Interviewer: The target is a copper chaperone from Leptospira wolffii, possibly just one domain of it, and the binder is a nanobody.

Target sequence: MYELILEGMTCSHCAKTVEKAVLSAEPSSKPSVDLDTQKVTVDNGDIEKISQAIEDSGYSVVSTRKL

Starting binder: EVQLQASGGGFVQPGGSLRLSCAASGYTDHILRIGWFRQAPGKEREFVSAISWLGSTRTYYADSVKGRFTISRDNSKNTVYLQMNSLRAEDTATYYCAPAKRVRGRWVPASYDYWGQGTQVTVSS

Predicted structure:
């Protein structure tokens, strides 16, 4: 399980876009997006593929943390 | 804390090769990607190359170095390498390594606090 810290996710549409990008990259992942803290939690999947999908949607992945 | 130490620079003639090393020490589990950046005197810092540090291996290159430079990693040694071939005078710069992030398609250092003194690469006849 990983927690990704983002930049640029400033609205509810942003959170939905990020969630959809994660699922598109890793359909079996279970993304949880917290707009107030700009964090995305995923329970599985390739973290580089997930991060690239988030970045392709217009957001930055600043750091990660393994939970 | 994590520290990234760049090394392997030197003086080389045009067309020559060098291999740079970026050795990580400390806790690296939070670093998603490591990148190389360079700066010549009087010029802005420029992205050179990046590689994923976590997850599957993916590599990224500036257009100016594609086909000449190869980035790789060895996580067992906590080290990223930059193989620089077919060097040109315009590659002359101080090279820095740092955690990298991607902002609107551009690569920038995630924090300037990680980069040290860099390693000098000089390409001249």

Where do they meet?

Designer: On an acidic stretch of the target, from Asp46 through a helix bearing Glu48, Gln52, Glu55 and Asp56, and on a neighbouring strand around Ser60 to Thr64. Numbering runs sequentially along each chain, not by an antibody scheme. All structures and binding outcomes here are computed, not measured.

Interviewer: Start with aspartate in place of the binder's His30 and methionine in place of Arg102. His30, in CDR1, makes a backbone hydrogen bond with target Thr64; Arg102, in CDR3, forms salt bridges with target Glu55 and Asp56. Say whether this raises predicted binding.

Designer: It doesn't; it lowers it, and no reliable pose emerges. Removing a positive charge and adding a negative one probably suits this acidic surface poorly. The starting binder remains the working design.

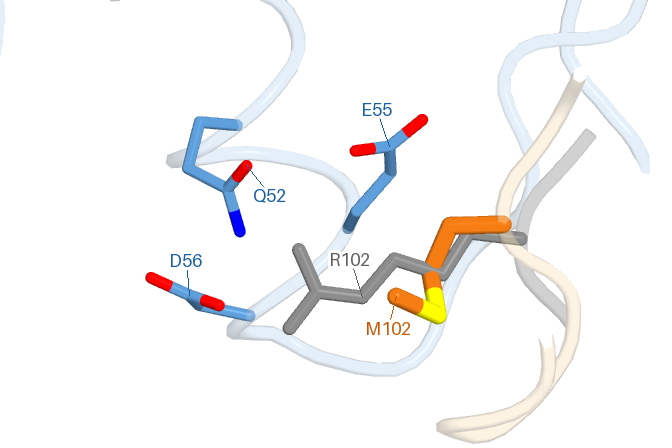
Methionine in place of Arg102 near target Gln52, Glu55 and Asp56, with the old side chain gray, the new one orange and target residues blue. Throughout, dashed lines are the polar contacts of just the one model drawn; the discussion ignores those that don't recur across predictions.

Interviewer: Suppose we put asparagine in place of Ser56, a CDR2 residue that hydrogen-bonds to target Asp46. What would happen to binding?

Designer: It would probably weaken. The model cannot place this variant with confidence, so no contacts explain why another polar residue fares worse. Serine stays.

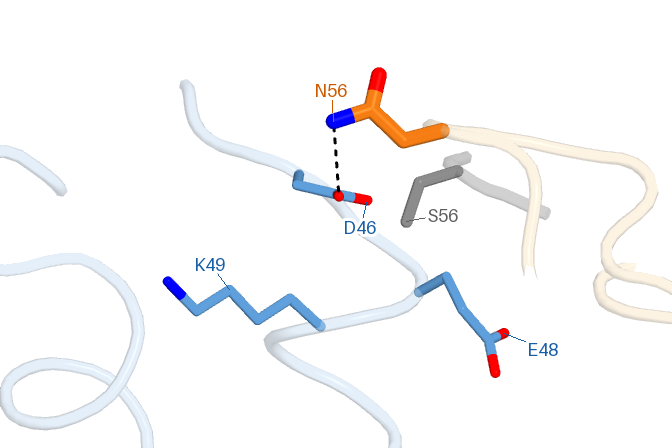
Asparagine in place of Ser56, near target Asp46, Glu48 and Lys49.

Interviewer: Take serine in place of Arg33, aspartate in place of Gly55, asparagine in place of Arg58 and isoleucine in place of Val103. Arg33 pairs with target Glu48 and Glu55, Arg58 contacts Glu48 and Gln52, and the other two only graze the target. How does binding shift, if at all?

Designer: Sharply downward in the prediction, with no convincing pose. Two arginines go and a carboxylate arrives beside the acidic helix, so charge is a plausible cause. None of the four is kept.

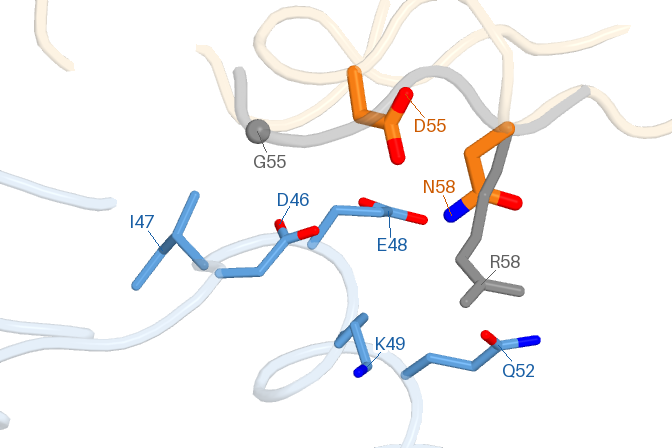
Asparagine in place of Arg58 and aspartate in place of Gly55, laid onto the earlier pose near target Asp46, Glu48 and Gln52.

Interviewer: Does threonine in place of His30, with tyrosine in place of Arg58, push affinity up or down? His30 bonds to target Thr64; Arg58 lies against Glu48 and hydrogen-bonds to Gln52.

Designer: Up, as modelled, and this becomes the working design. Thr30 keeps the backbone bond, Tyr58 rests against Glu48 and Gln52, and the binder's framework Tyr60 gains a hydrogen bond to Gln52. A ring may cover the helix well, though the two mutations share the credit.

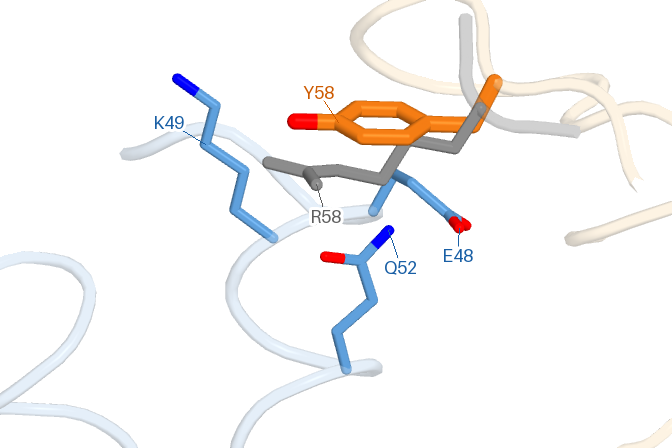
Tyrosine in place of Arg58, near target Glu48, Lys49 and Gln52.

Interviewer: Consider valine in place of Leu32, methionine in place of Arg33, threonine in place of Ser52 and serine in place of Gly55. Leu32 sits on target Val61 and Thr64, Arg33 bridges the two glutamates, Ser52 touches Glu48 and Gly55 skims the target. Would you expect a less stable complex?

Designer: Yes, likely much less stable, and the pose is uncertain. Methionine cannot form Arg33's salt bridges, which is one possible cause among four mutations. The working design stands.

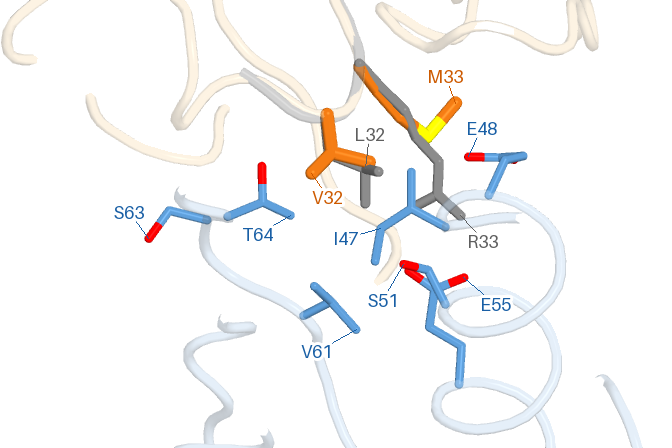
Valine in place of Leu32 and methionine in place of Arg33, laid onto the earlier pose near target Glu48, Glu55, Val61 and Thr64.

Interviewer: What about leucine in place of Asp29, threonine in place of Leu54, glutamate in place of Tyr58 and leucine in place of Val103? Only Tyr58 has substantial contacts, with target Glu48 and Gln52. Does recognition improve?

Designer: No, predicted recognition worsens, without a dependable pose, so these are dropped. A glutamate facing target Glu48 could be repelled, although the other mutations may contribute.

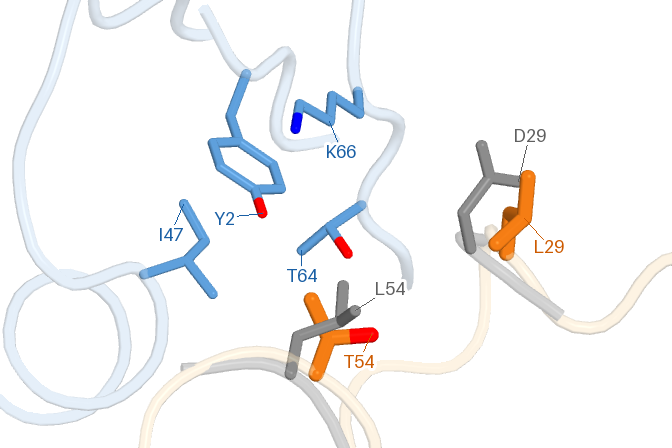
Threonine in place of Leu54 and leucine in place of Asp29, near target Tyr2, Ile47, Thr64 and Lys66.

Interviewer: Now tryptophan in place of Asp29, serine in place of Leu32, alanine in place of Ser52 and valine in place of Ala110. Leu32 contacts target Val61 and Thr64, Ser52 meets Glu48, and Asp29 and Ala110 brush the strand. Say whether predicted binding rises.

Designer: It does, and all four enter the working design. Ser32 lies against target Ser63 and hydrogen-bonds to Thr64, Ala52 still meets Glu48, and Trp29 and Val110 touch only lightly. The binder's Leu54 now packs against Thr64, and Tyr58 against Lys49. A small polar residue may suit the strand's hydroxyl groups, but its effect isn't isolated.

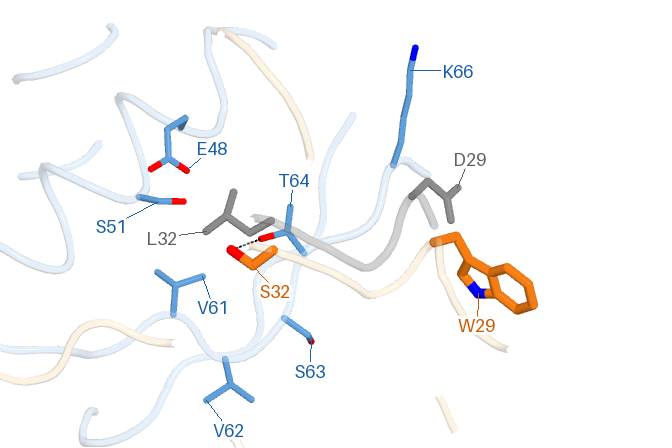
Serine in place of Leu32 and tryptophan in place of Asp29, near target Val61, Ser63 and Thr64.

Interviewer: Suppose we introduce serine in place of Thr30 and threonine in place of Arg102. Thr30 holds the backbone bond to target Thr64; Arg102 leans on Glu55 and bonds through its backbone to Ser60. What would happen?

Designer: Binding would probably weaken, so neither is adopted. Both backbone bonds survive and Thr102 hydrogen-bonds to Glu55, but the binder's Ser56 loses its backbone bond to Asp46, and Tyr58 leaves Lys49. Arginine's reach and charge may be missed.

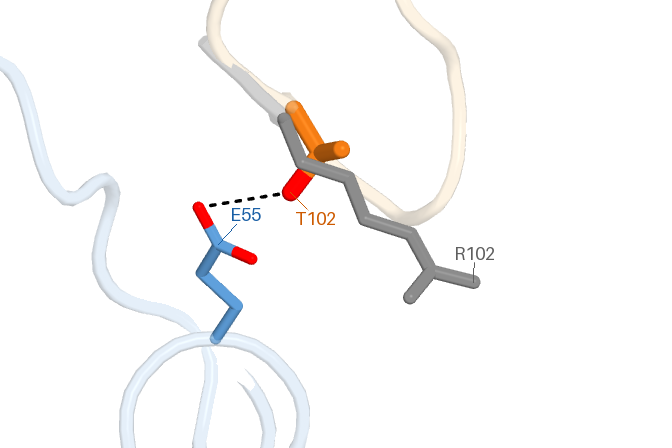
Threonine in place of Arg102, beside target Glu55.

Interviewer: Try leucine in place of Thr30, tyrosine in place of Ser32, lysine in place of Gly55 and alanine in place of Ser56. The serines hydrogen-bond to target Thr64 and Asp46 respectively, Thr30 also bonds to Thr64, and Gly55 hardly makes contact. Can you tell me how binding shifts?

Designer: Steeply downward, by the prediction, with no trustworthy pose. Bulk at binder positions 32 and 55 may crowd the interface. The variant is set aside.

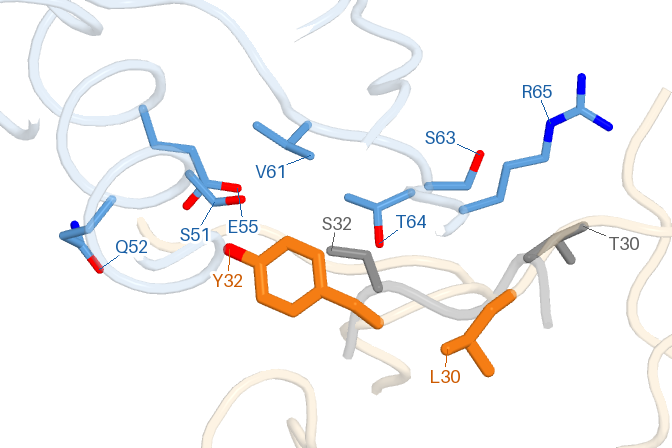
Tyrosine in place of Ser32 and leucine in place of Thr30, near target Ser51, Val61, Ser63 and Thr64.

Interviewer: I'd welcome your opinion on arginine in place of Ser32, alanine in place of Ser56, leucine in place of Tyr58 and serine in place of Arg102. The originals contact the target's strand, Asp46, Glu48 and Glu55 respectively. Does affinity go up or down?

Designer: Far down, the model suggests, and it finds no clear pose. Four contacting residues change together, so the cause is unresolved, but the added arginine doesn't compensate. Nothing carries forward.

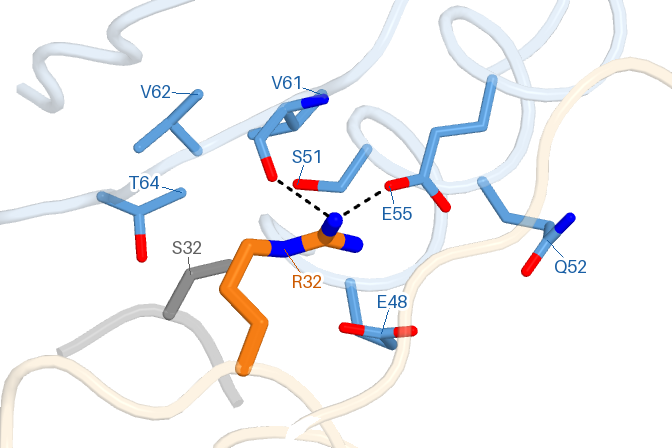
Arginine in place of Ser32, near target Glu48, Glu55, Val61 and Thr64.

Interviewer: Would arginine in place of Gly55, alone, destabilise the complex? The glycine just grazes target Asp46 and Ile47.

Designer: Yes, it is likely to be severely destabilised, with no settled pose. Despite the attractive charge, there may be no room for a side chain, or CDR2 may need a backbone shape that glycine adopts easily. Glycine stays.

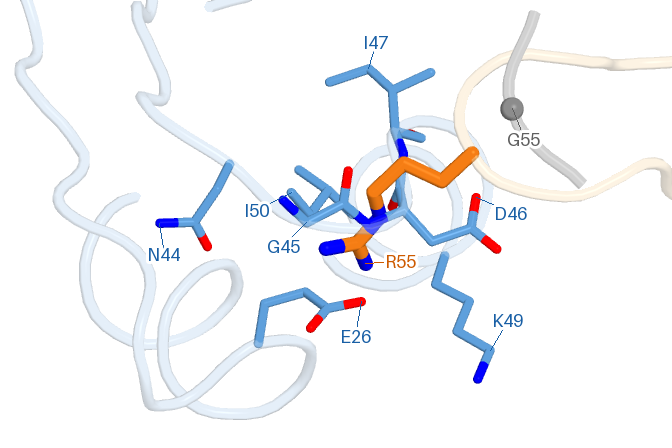
Arginine in place of Gly55, laid onto the earlier pose near target Gly45, Asp46 and Ile47.

Interviewer: Does valine in place of Ile31, with methionine in place of Ser56, improve recognition? Ile31 brushes target Thr64, and Ser56 hydrogen-bonds to Asp46.

Designer: No; predicted recognition is about the same, and the working design is unchanged. Val31 and Met56 make only faint contact. However, the binder's Tyr58 leaves Lys49 and Gln52 to hydrogen-bond with Asp46, and Leu54 reaches Arg65, perhaps offsetting the serine's lost bonds.

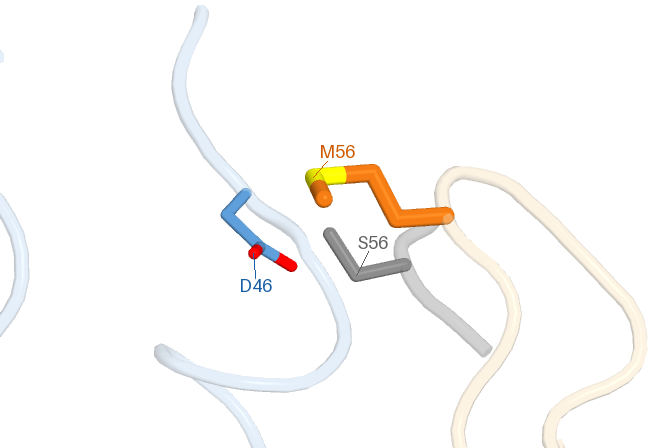
Methionine in place of Ser56, beside target Asp46.

Interviewer: Arg33 rests on target Glu48 and forms salt bridges with both it and Glu55. Say whether lysine in place of Arg33 raises predicted binding.

Designer: It doesn't; it lowers it greatly, so arginine stays. Lysine keeps both salt bridges and adds a hydrogen bond to target Ser51, but the packing on Glu48 goes, as does the binder's Ser32 bond to Thr64. The contacts only partly explain so large a drop; arginine's broad, flat guanidinium group may matter beyond its charge.

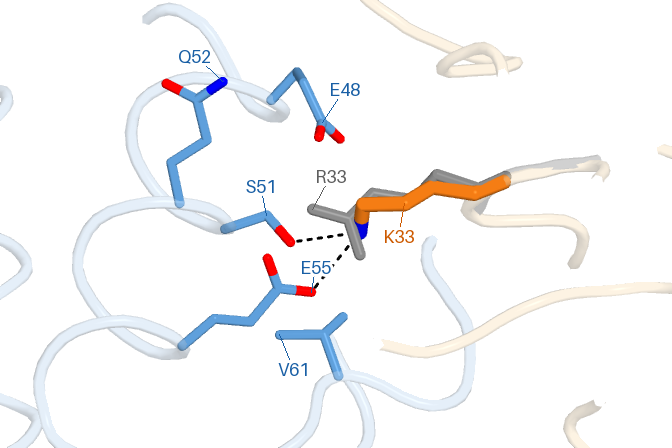
Lysine in place of Arg33, near target Glu48, Ser51 and Glu55.

Interviewer: Suppose we use proline in place of Arg33, glycine in place of Ala52, proline in place of Gly55 and phenylalanine in place of Ser56. All four originals touch the target's acidic stretch, Gly55 only slightly. What happens to binding?

Designer: It would probably weaken drastically, and no credible pose appears. Arg33's salt bridges become impossible, and the prolines may distort the loops. These are discarded.

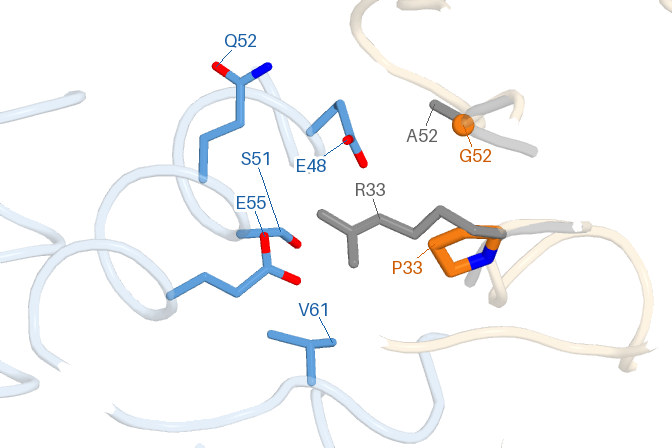
Proline in place of Arg33 and glycine in place of Ala52, laid onto the earlier pose near target Glu48, Gln52 and Glu55.

Interviewer: How does binding shift with arginine in place of Ser56, the serine that hydrogen-bonds to target Asp46?

Designer: Upward in the prediction, giving a new working design. Arg56 forms a salt bridge with Asp46. The binder's Tyr58 also moves from Lys49 and Gln52 to Asp46, and Arg102 gains a salt bridge with Glu55. Tyr58 moved similarly in the methionine variant without benefit, so the charge pairing is the likelier reason.

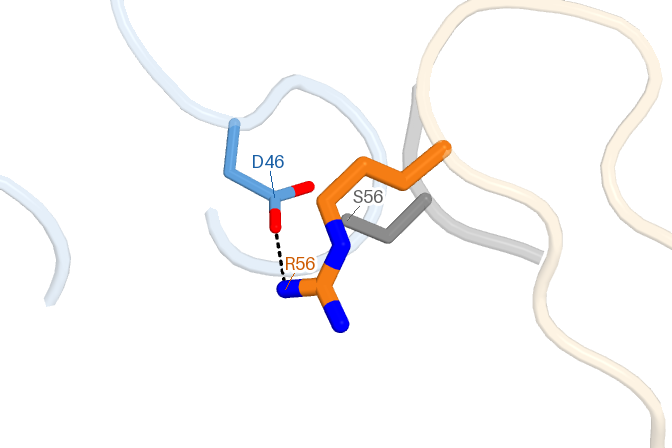
Arginine in place of Ser56, beside target Asp46.

Interviewer: Leu54 now packs against target Thr64 and Arg65. Would alanine in place of Leu54 push affinity up or down?

Designer: Down, and by a lot, as computed. Ala54 bonds through its backbone to target Tyr2 and touches Ile47 and Thr64, but the binder's Ser32 loses its strand contacts and Arg102 its bond to Ser60. Leucine's bulk probably keeps the binder seated on the strand, and it is retained.

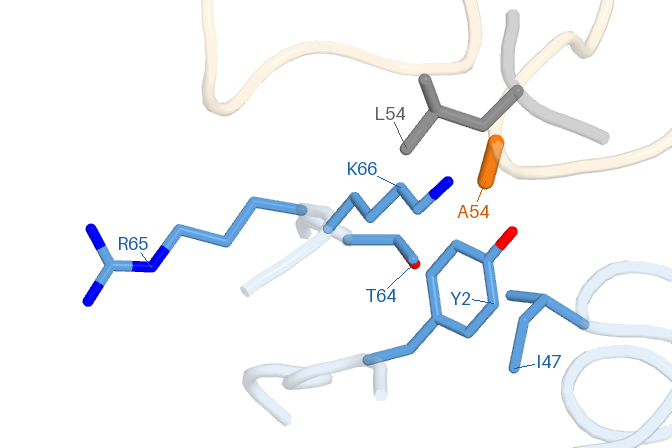
Alanine in place of Leu54, near target Tyr2, Ile47, Thr64 and Arg65.

Interviewer: Gly55 now lightly touches target Tyr2. Would you expect aspartate in place of Gly55 to destabilise the complex?

Designer: Yes, likely by a wide margin. The aspartate hydrogen-bonds to Tyr2, but the binder's Thr30, Ser32 and Arg102 all lose strand contacts. Since either charge fares badly here, space or loop shape is the likelier issue. Glycine remains.

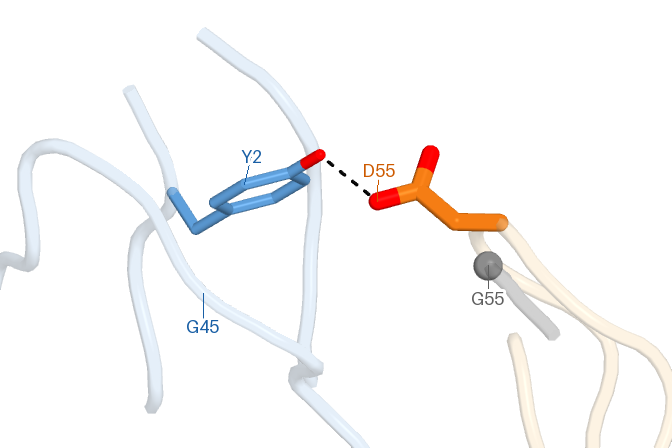
Aspartate in place of Gly55, near target Tyr2 and Gly45.

Interviewer: Tyr112, in CDR3, has no lasting contact with the target. Does alanine in place of Tyr112 improve recognition?

Designer: Yes, predicted recognition improves, and the mutation is kept. Ala112 makes no steady contact either, but the binder's Thr30 gains a backbone hydrogen bond to Ser63, and Val110 packs against Val62. The effect seems indirect, perhaps through CDR3 settling differently.

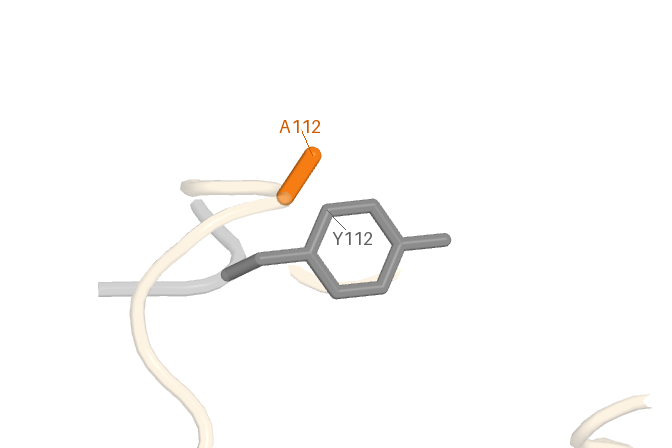
Alanine in place of Tyr112, with no target residue close enough to be drawn.

Interviewer: Which design comes out best overall?

Designer: That one, with a confidently modelled interface and far better predicted binding than the start. It carries Trp29, Thr30, Ser32, Ala52, Arg56, Tyr58, Val110 and Ala112.

Final binder: EVQLQASGGGFVQPGGSLRLSCAASGYTWTISRIGWFRQAPGKEREFVSAIAWLGRTYTYYADSVKGRFTISRDNSKNTVYLQMNSLRAEDTATYYCAPAKRVRGRWVPVSADYWGQGTQVTVSS

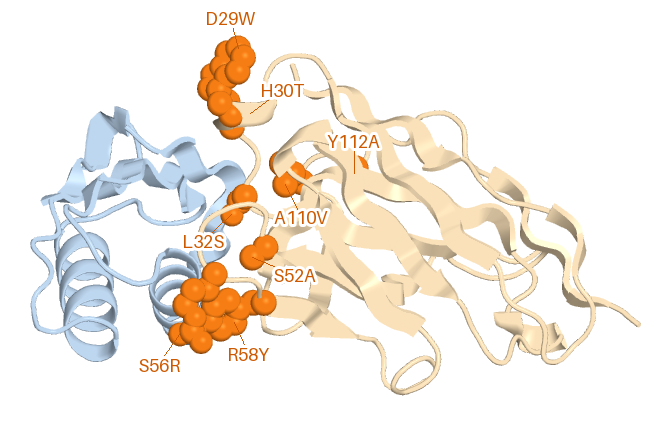
The whole final complex, with the target pale blue, the binder pale orange and side chains that differ from the start as orange spheres.

Interviewer: So what does this target want from a binder?

Designer: The predictions favor well-placed positive charges on its acidic side: the binder's Arg33 between Glu48 and Glu55, and Arg56 at Asp46. Arg102 against Glu55 and Lys101 paired with target Glu7 also take part, as do the binder's Tyr58 and Tyr60, which hydrogen-bond to Asp46, Glu48 and Gln52.

Along the target's strand, they favor hydrogen bonds from Thr30's backbone and a small polar Ser32, with bulky Leu54 packed against Thr64 and Arg65. Trp29 and Val110 add nonpolar contact. Small residues suit binder positions 52 and 112, though only the latter is isolated.

They argue against replacing Gly55, shrinking Leu54 or exchanging Arg33 even for lysine, and, less firmly, against adding carboxylates near the acidic helix. A new hydrogen bond is not expected to help when it costs the binder its hold on the strand.